# Side-chain swaps in a nanobody directed at a MacB-like periplasmic core domain

A phenylalanine at the end of a helix stood at the centre of the modelled binding site, among isoleucines and with aspartates nearby. It belonged to a MacB-like periplasmic core domain-containing protein from Bacteria candidate phyla, and the binder was a 126-residue nanobody. All structures, and all gains, losses and ties in binding, were computed rather than measured.

Target sequence: MITRISDVSYNTVGFIHDKVIEDASTSQIGFIEGDAVLDLHKNTIGYILFGRIEDMHHDALAYIEGDILYDATHTVIAYLYSERIEDAFHNTVGYVHNQADKSMIAALIIFGFISLI

Starting nanobody: QVQLVESGGGLVQAGGSLRLSCAVSGRSLSYYTFGWFRQAPGKEREFVAGINWAIGRTYVADSAKGRFTISRDNAKNSVYLQMDSLKPEDTALYYCAAVRAARLRNYYDPSNYDYWGQGTQVTVSS

Modelled complex:
């Protein structure tokens, strides 16, 4: 499964290729293995748990509740819909082309694999 | 929260090199993007280079491209700016800054950065 993520002008900003995170040039920049989020060298940088994004010490960085991505202080970061990403003010900032797990999209945002917000 | 302490500034001849260090303290460094900014007397603070801690993605200002290299060292919790082929125009107070990666909109804009060091002076003589 390949999910393309774009900005509002449909310029590609990244891909999720199964468990591989790729930049706009399809170069591998990270991985998801089990619950772990990894950099391109396979170093653990954090975790995706049910509804939560954690750093490598298992401290919460963000939460996903329904369509809403919150930071650790419960401030809205983004709205994650099946095909669309909005900033905290409900401005569309990007699109998800094909289906992807909201937790994966959240991890891409939180760790900076994509830069839309 | 993070705290940032710069070091490595000094006086150098044109054409020389310096390496600036930014010691970072705090938790969850993978959550942050770090930037180097500089400010010459009477001028606005300007972006030099930046790095996302988690994935190592770098950004370099056009004025520094090919001459300056930004890097990070996970073991030492430090961000480095290697400055080569220095020019008198590079004379400035250099600041380390940080912002959460999720909130970064414009990496070159100092108003996007929440945490700042006190700066280290770089002086390049002709």

Residues were numbered sequentially along each chain, not by an antibody scheme. Each step was compared with the template, the best design up to that point.

## Step 1: p.Ser28Thr, p.Arg57Pro and p.Leu104Asp

The variant with p.Ser28Thr, p.Arg57Pro and p.Leu104Asp showed far poorer predicted binding. In the template, CDR1 Ser28 hydrogen-bonded to target Asp55, CDR2 Arg57 to the backbone of target Gly112 and Phe113, and CDR3 Leu104 grazed target Ser115 and Ile117. Proline could not have supplied arginine's hydrogen bonds, but the variant could not be placed reliably and no swap was isolated.

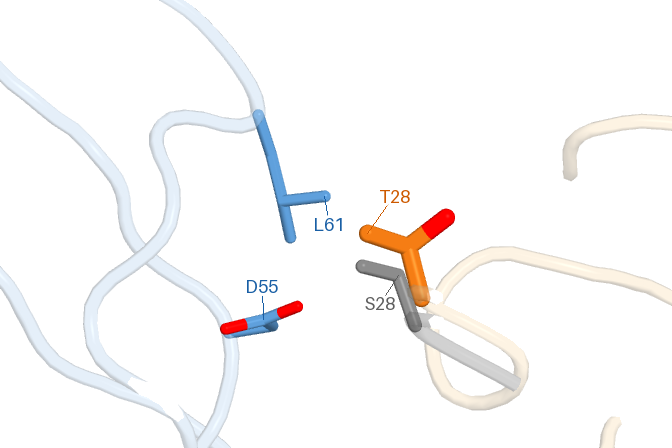
The p.Ser28Thr swap, overlaid on the earlier pose near target Asp55 and Leu61, with the old side chain gray, the new one orange and target residues blue. In every panel, a dashed line is a polar contact in that particular model; the text goes by what most predictions agree on, which may be fewer bonds.

## Step 2: p.Arg103Tyr

Introducing p.Arg103Tyr sharply lowered predicted affinity. Arg103 in CDR3 had formed a salt bridge with target Asp71, which neutral tyrosine could not replace. That may have mattered in this template, although the variant's pose was too uncertain to tell.

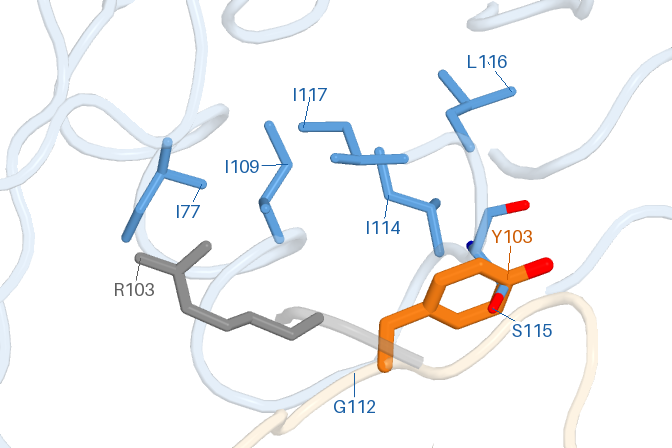
The p.Arg103Tyr swap, overlaid on the earlier pose near target Ile77, Ile109 and Ile117.

## Step 3: p.Ser28Asp and p.Ile55Arg

Together, p.Ser28Asp and p.Ile55Arg seemed to hurt modelled binding severely. Binder Ser28 had bonded to target Asp55, and binder Ile55, in CDR2, had rested against target Phe113. An acid facing an acid and a charge facing an aromatic ring were both plausible liabilities, but no dependable pose emerged.

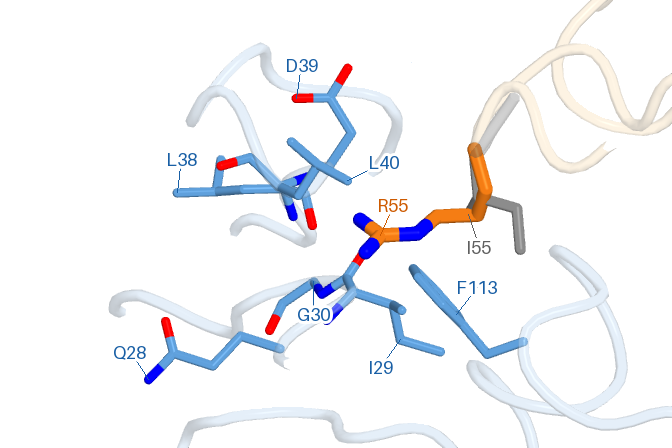
The p.Ile55Arg swap, overlaid on the earlier pose near target Ile29, Asp39 and Phe113.

## Step 4: p.Ser28Gly, p.Ser30Lys and p.Leu104Val

The p.Ser28Gly, p.Ser30Lys and p.Leu104Val variant showed poorer predicted binding, and its position on the target was unresolved. Glycine removed the hydroxyl that had reached target Asp55, lysine brought a long, charged chain where Ser30 had met target Phe111, and valine shortened a marginal contact residue. Their effects could not be separated, and the starting design remained the template.

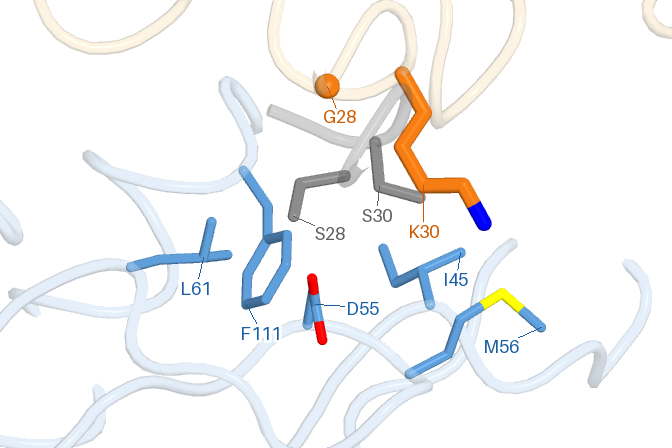
The p.Ser30Lys and p.Ser28Gly swaps near target Ile45, Asp55, Leu61 and Phe111.

## Step 5: p.Tyr31Ser

Introducing p.Tyr31Ser greatly raised predicted affinity, and the variant became the template. Tyr31 in CDR1 had lain against target Leu61 and Ile110 and hydrogen-bonded to the Leu61 backbone. Serine kept only the packing with Leu61, and the salt bridge from binder Arg100 to target Asp71 also disappeared. These losses did not explain the gain; perhaps the ring had been too bulky for the loop to settle.

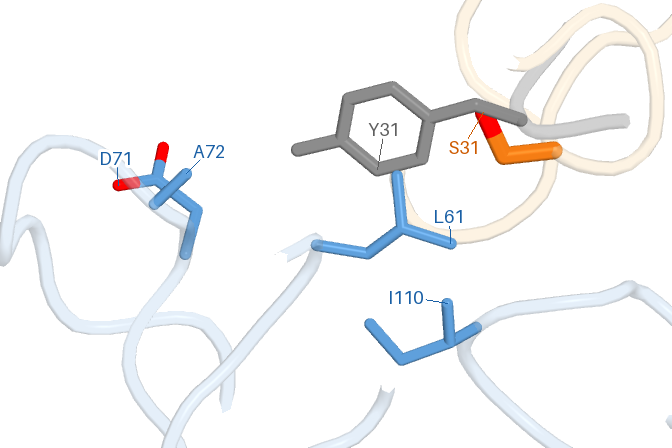
The p.Tyr31Ser swap near target Leu61, Asp71, Ala72 and Ile110.

## Step 6: p.Ser28Gly and p.Ala102Leu

The pairing of p.Ser28Gly and p.Ala102Leu seemed to help modelled binding, and both were carried forward. Gly28 gave up target Asp55 and only brushed Leu61. In CDR3, Ala102 had met target Ile109 and Ile110, whereas leucine reached Ile77, Ile109 and Ile117, a fittingly hydrophobic set.

Binder Ile55 gained contact with target Gly112, and Leu104 formed a backbone hydrogen bond to target Ser115. CDR1 meanwhile loosened, as Arg27 lost its salt bridge to target Asp59, Ser30 its bond to the target Ile45 backbone and Ser31 its close fit with target Leu61. Neither swap could be credited alone.

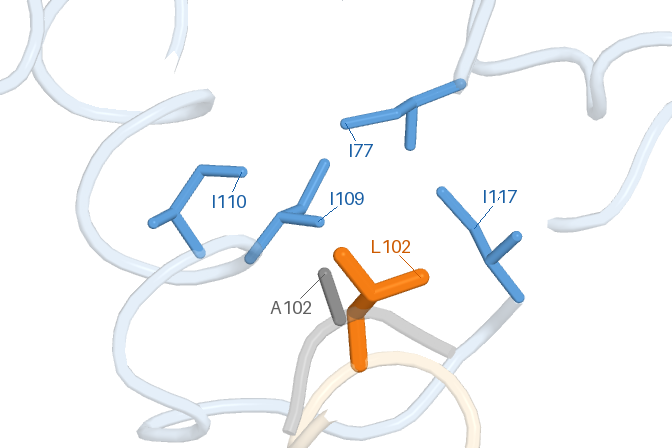
The p.Ala102Leu swap near target Ile77, Ile109, Ile110 and Ile117.

## Step 7: p.Arg103Tyr

On the new template, the p.Arg103Tyr variant showed far poorer predicted binding. Arg103 by then only skimmed target Ile117. Tyrosine lay against target Ile77, Ile109 and Ile117, but the backbone bond from binder Leu104 to target Ser115 was lost. Binder Leu102 had occupied the same isoleucines, so the two large side chains may have competed.

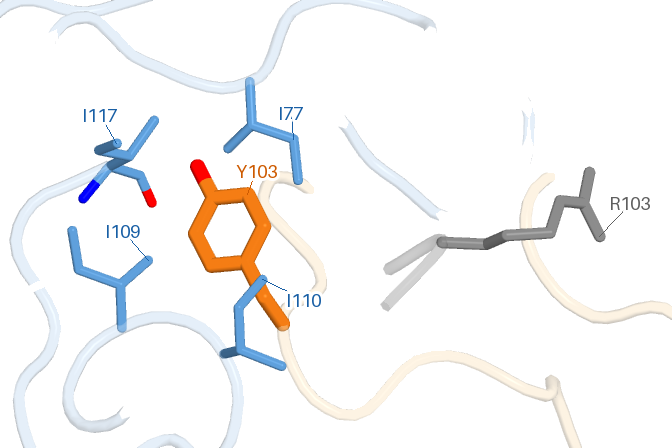
The p.Arg103Tyr swap near target Ile77, Ile109 and Ile117, with the earlier binder overlaid on the new pose.

## Step 8: p.Thr33Ser, p.Leu102Ala and p.Arg103Tyr

Introducing p.Thr33Ser, p.Leu102Ala and p.Arg103Tyr lowered predicted affinity steeply and left no trustworthy pose. Alanine withdrew leucine's reach across the target isoleucines while tyrosine added bulk next door. Thr33 in CDR1 had made no persistent target contact, so any effect there was presumably indirect.

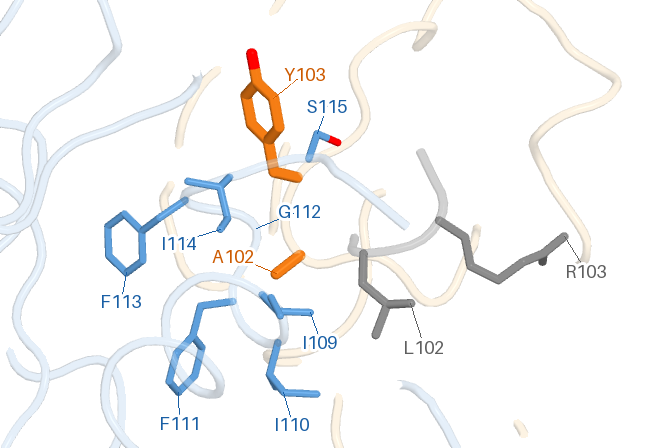
The p.Leu102Ala and p.Arg103Tyr swaps, overlaid on the earlier pose near target Ile109, Phe111 and Ser115.

## Step 9: p.Leu102Ala, p.Arg103Tyr and p.Pro110Glu

Combining p.Leu102Ala, p.Arg103Tyr and p.Pro110Glu seemed to hurt modelled binding badly, again with an uncertain pose. Binder Pro110 had no lasting contact with the target, but its rigid ring may have helped shape CDR3. The available contacts could not settle the cause.

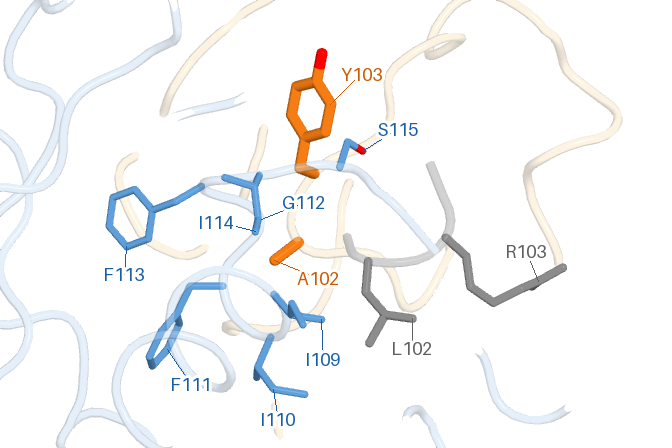
The p.Leu102Ala and p.Arg103Tyr swaps, overlaid on the earlier pose near target Ile110, Phe113 and Ser115.

## Step 10: p.Leu102Ala and p.Asp114Ala

The p.Leu102Ala and p.Asp114Ala variant showed essentially unchanged predicted binding and was not adopted. Ala102 kept target Ile109 but released Ile77 and Ile117, while binder position 114 stayed clear of the target. Binder Arg27 regained target Asp59, and binder Ile55 lost target Gly112. Leucine's extra reach thus appeared dispensable, at least in this combination.

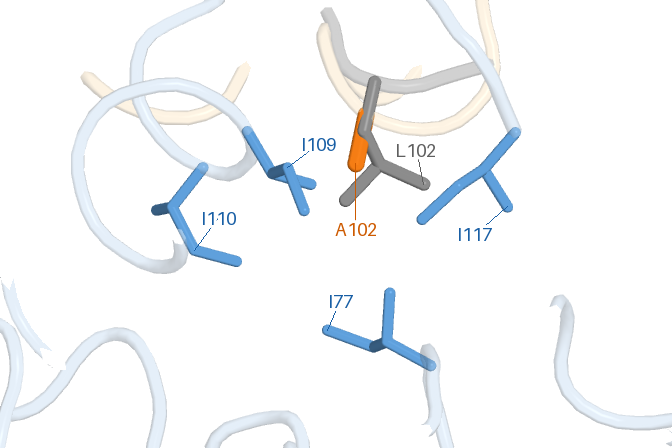
The p.Leu102Ala swap near target Ile77, Ile109, Ile110 and Ile117.

## Step 11: p.Ile55Leu and p.Arg100Thr

Introducing p.Ile55Leu and p.Arg100Thr greatly lowered predicted affinity. Leu55 retained target Phe113 but not Gly112, and Thr100 lost arginine's faint contact with target Asp71. Binder Ala54 also left target Ile45, and the Leu104 bond to target Ser115 broke. Both CDR2 and CDR3 had apparently loosened, though either swap could have been responsible.

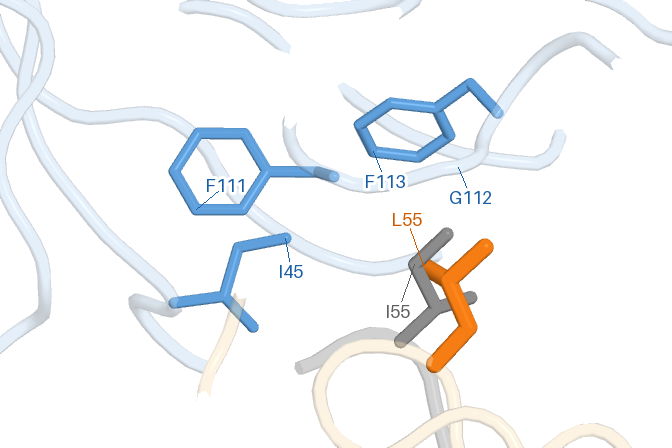
The p.Ile55Leu swap near target Ile45, Phe111, Gly112 and Phe113.

## Step 12: p.Leu102Asn

On its own, p.Leu102Asn seemed to hurt modelled binding severely. Asparagine held only target Ile109, giving up Ile77 and Ile117; binder Ser30 gained target Phe111 and binder Ile55 lost target Gly112. Alanine had been tolerated with the same reduced reach, so the likelier cost was a polar amide among hydrocarbon side chains.

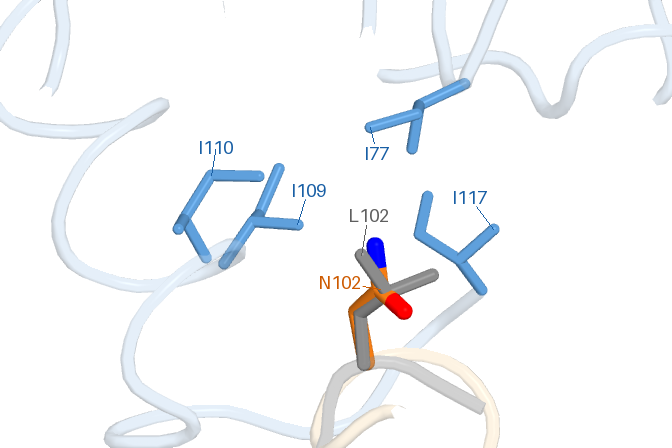
The p.Leu102Asn swap near target Ile77, Ile109, Ile110 and Ile117.

## Step 13: p.Arg57Leu and p.Arg105Val

The p.Arg57Leu and p.Arg105Val variant showed far poorer predicted binding and could not be positioned with confidence. Arg57 had lightly contacted target Ile29 and Gly112, and Arg105 in CDR3 had hydrogen-bonded to the target Ile117 backbone. Both replacements were shorter and lacked side-chain hydrogen-bond donors, which may have unsettled these edges of the interface.

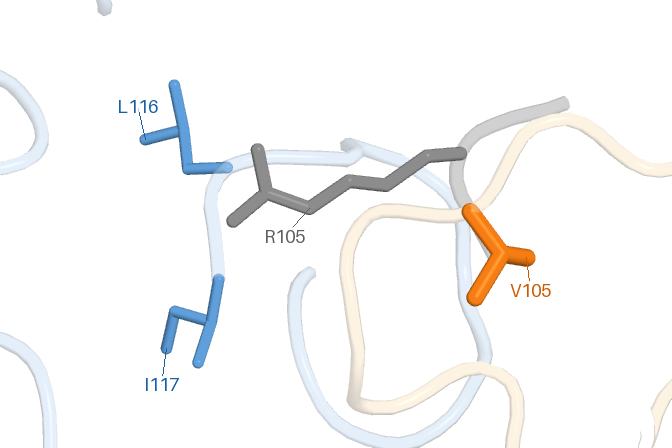
The p.Arg105Val swap, overlaid on the earlier pose near target Leu116 and Ile117.

## Step 14: p.Ser31Glu and p.Ile55Leu

Introducing p.Ser31Glu and p.Ile55Leu sharply lowered predicted affinity. Glutamate, like serine, only grazed target Leu61 and Ile110, but brought a charge to that nonpolar surface. Leu55 again kept target Phe113 without Gly112, while binder Ser30 gained target Phe111. The recurrence cast suspicion on leucine, although the Gly112 contact had been lost harmlessly in step 10.

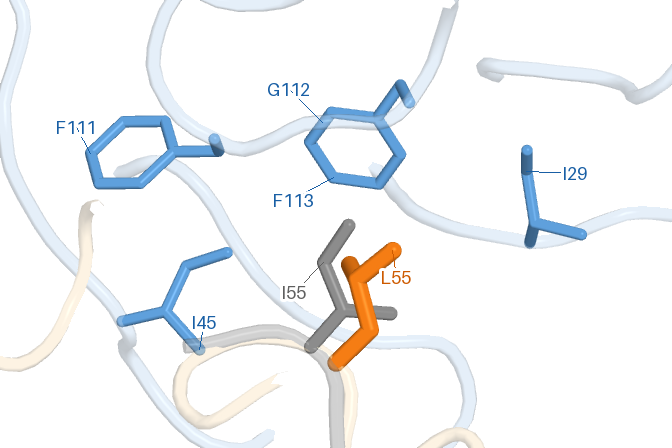
The p.Ile55Leu swap near target Ile29, Ile45, Gly112 and Phe113.

## Step 15: p.Gly28Gln and p.Arg103Ser

Together, p.Gly28Gln and p.Arg103Ser seemed to hurt modelled binding greatly. Gln28 bonded to the target Ala60 backbone and pressed against Leu61, which glycine had only brushed, and Ser103 remained as peripheral to target Ile117 as arginine. However, binder Ile55 lost target Gly112 and Leu104 lost target Ser115. A closer CDR1 contact may have come at the other loops' expense.

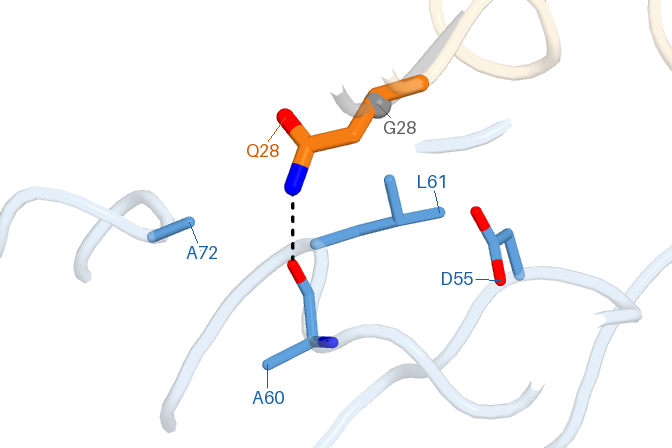
The p.Gly28Gln swap near target Asp55, Ala60, Leu61 and Ala72.

## Step 16: p.Leu102Ala, p.Arg103Tyr and p.Asn112Glu

The p.Leu102Ala, p.Arg103Tyr and p.Asn112Glu variant showed better predicted binding and became the template. Ala102 kept target Ile109, Tyr103 took over Ile77 and Ile117 from leucine, and the Leu104 bond to target Ser115 survived. The small residue plausibly made room for the ring.

That pair had nevertheless fared badly in steps 8 and 9, and alanine had also neighboured the tyrosine in step 2. Binder position 112 made no stable target contact before or after, so the contacts did not reveal whether glutamate helped or the other backgrounds hindered.

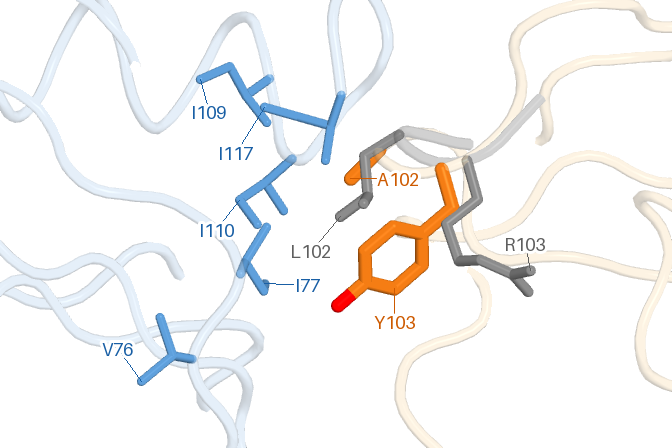
The p.Leu102Ala and p.Arg103Tyr swaps near target Val76, Ile77, Ile109 and Ile117.

## The resulting design

The step 16 variant was the best overall, with a confidently modelled interface and far better predicted binding than the start. It carried p.Ser28Gly, p.Tyr31Ser, p.Arg103Tyr and p.Asn112Glu, position 102 having returned to alanine.

Final nanobody: QVQLVESGGGLVQAGGSLRLSCAVSGRGLSSYTFGWFRQAPGKEREFVAGINWAIGRTYVADSAKGRFTISRDNAKNSVYLQMDSLKPEDTALYYCAAVRAAYLRNYYDPSEYDYWGQGTQVTVSS

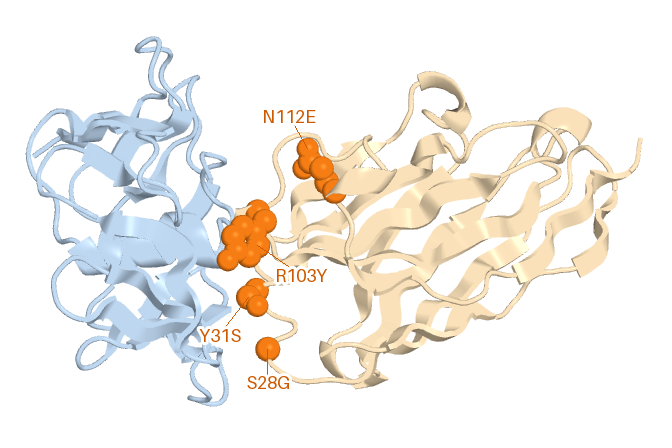
The final complex, with the target pale blue, the binder pale orange and side chains that differ from the start as orange spheres.

## What the target asked of a binder

The predictions favoured a small serine at binder position 31 against target Leu61, the clearest single gain, and accommodated glycine at 28. In CDR2, they favoured keeping Ala54 against target Ile45 and Phe111 and Ile55 against target Gly112 and Phe113, with Asn52 and Arg57 bonding to the backbone of target Phe111 and Gly112, respectively.

In CDR3, they favoured nonpolar cover for target Ile77, Ile109 and Ile117, from either Leu102 or, alongside binder Glu112, Ala102 with Tyr103. Around that patch, binder Arg100 paired with target Asp71, Leu104 made its backbone bond to target Ser115, and Arg105 lay along target Ile117.

The predictions disfavoured tyrosine at binder position 31, asparagine at 102, and Leu102 together with Tyr103. Replacing binder Thr33, Ile55, Arg57, Arg100, Leu104, Arg105 or Pro110 also looked risky, although each was changed only in combination with other swaps.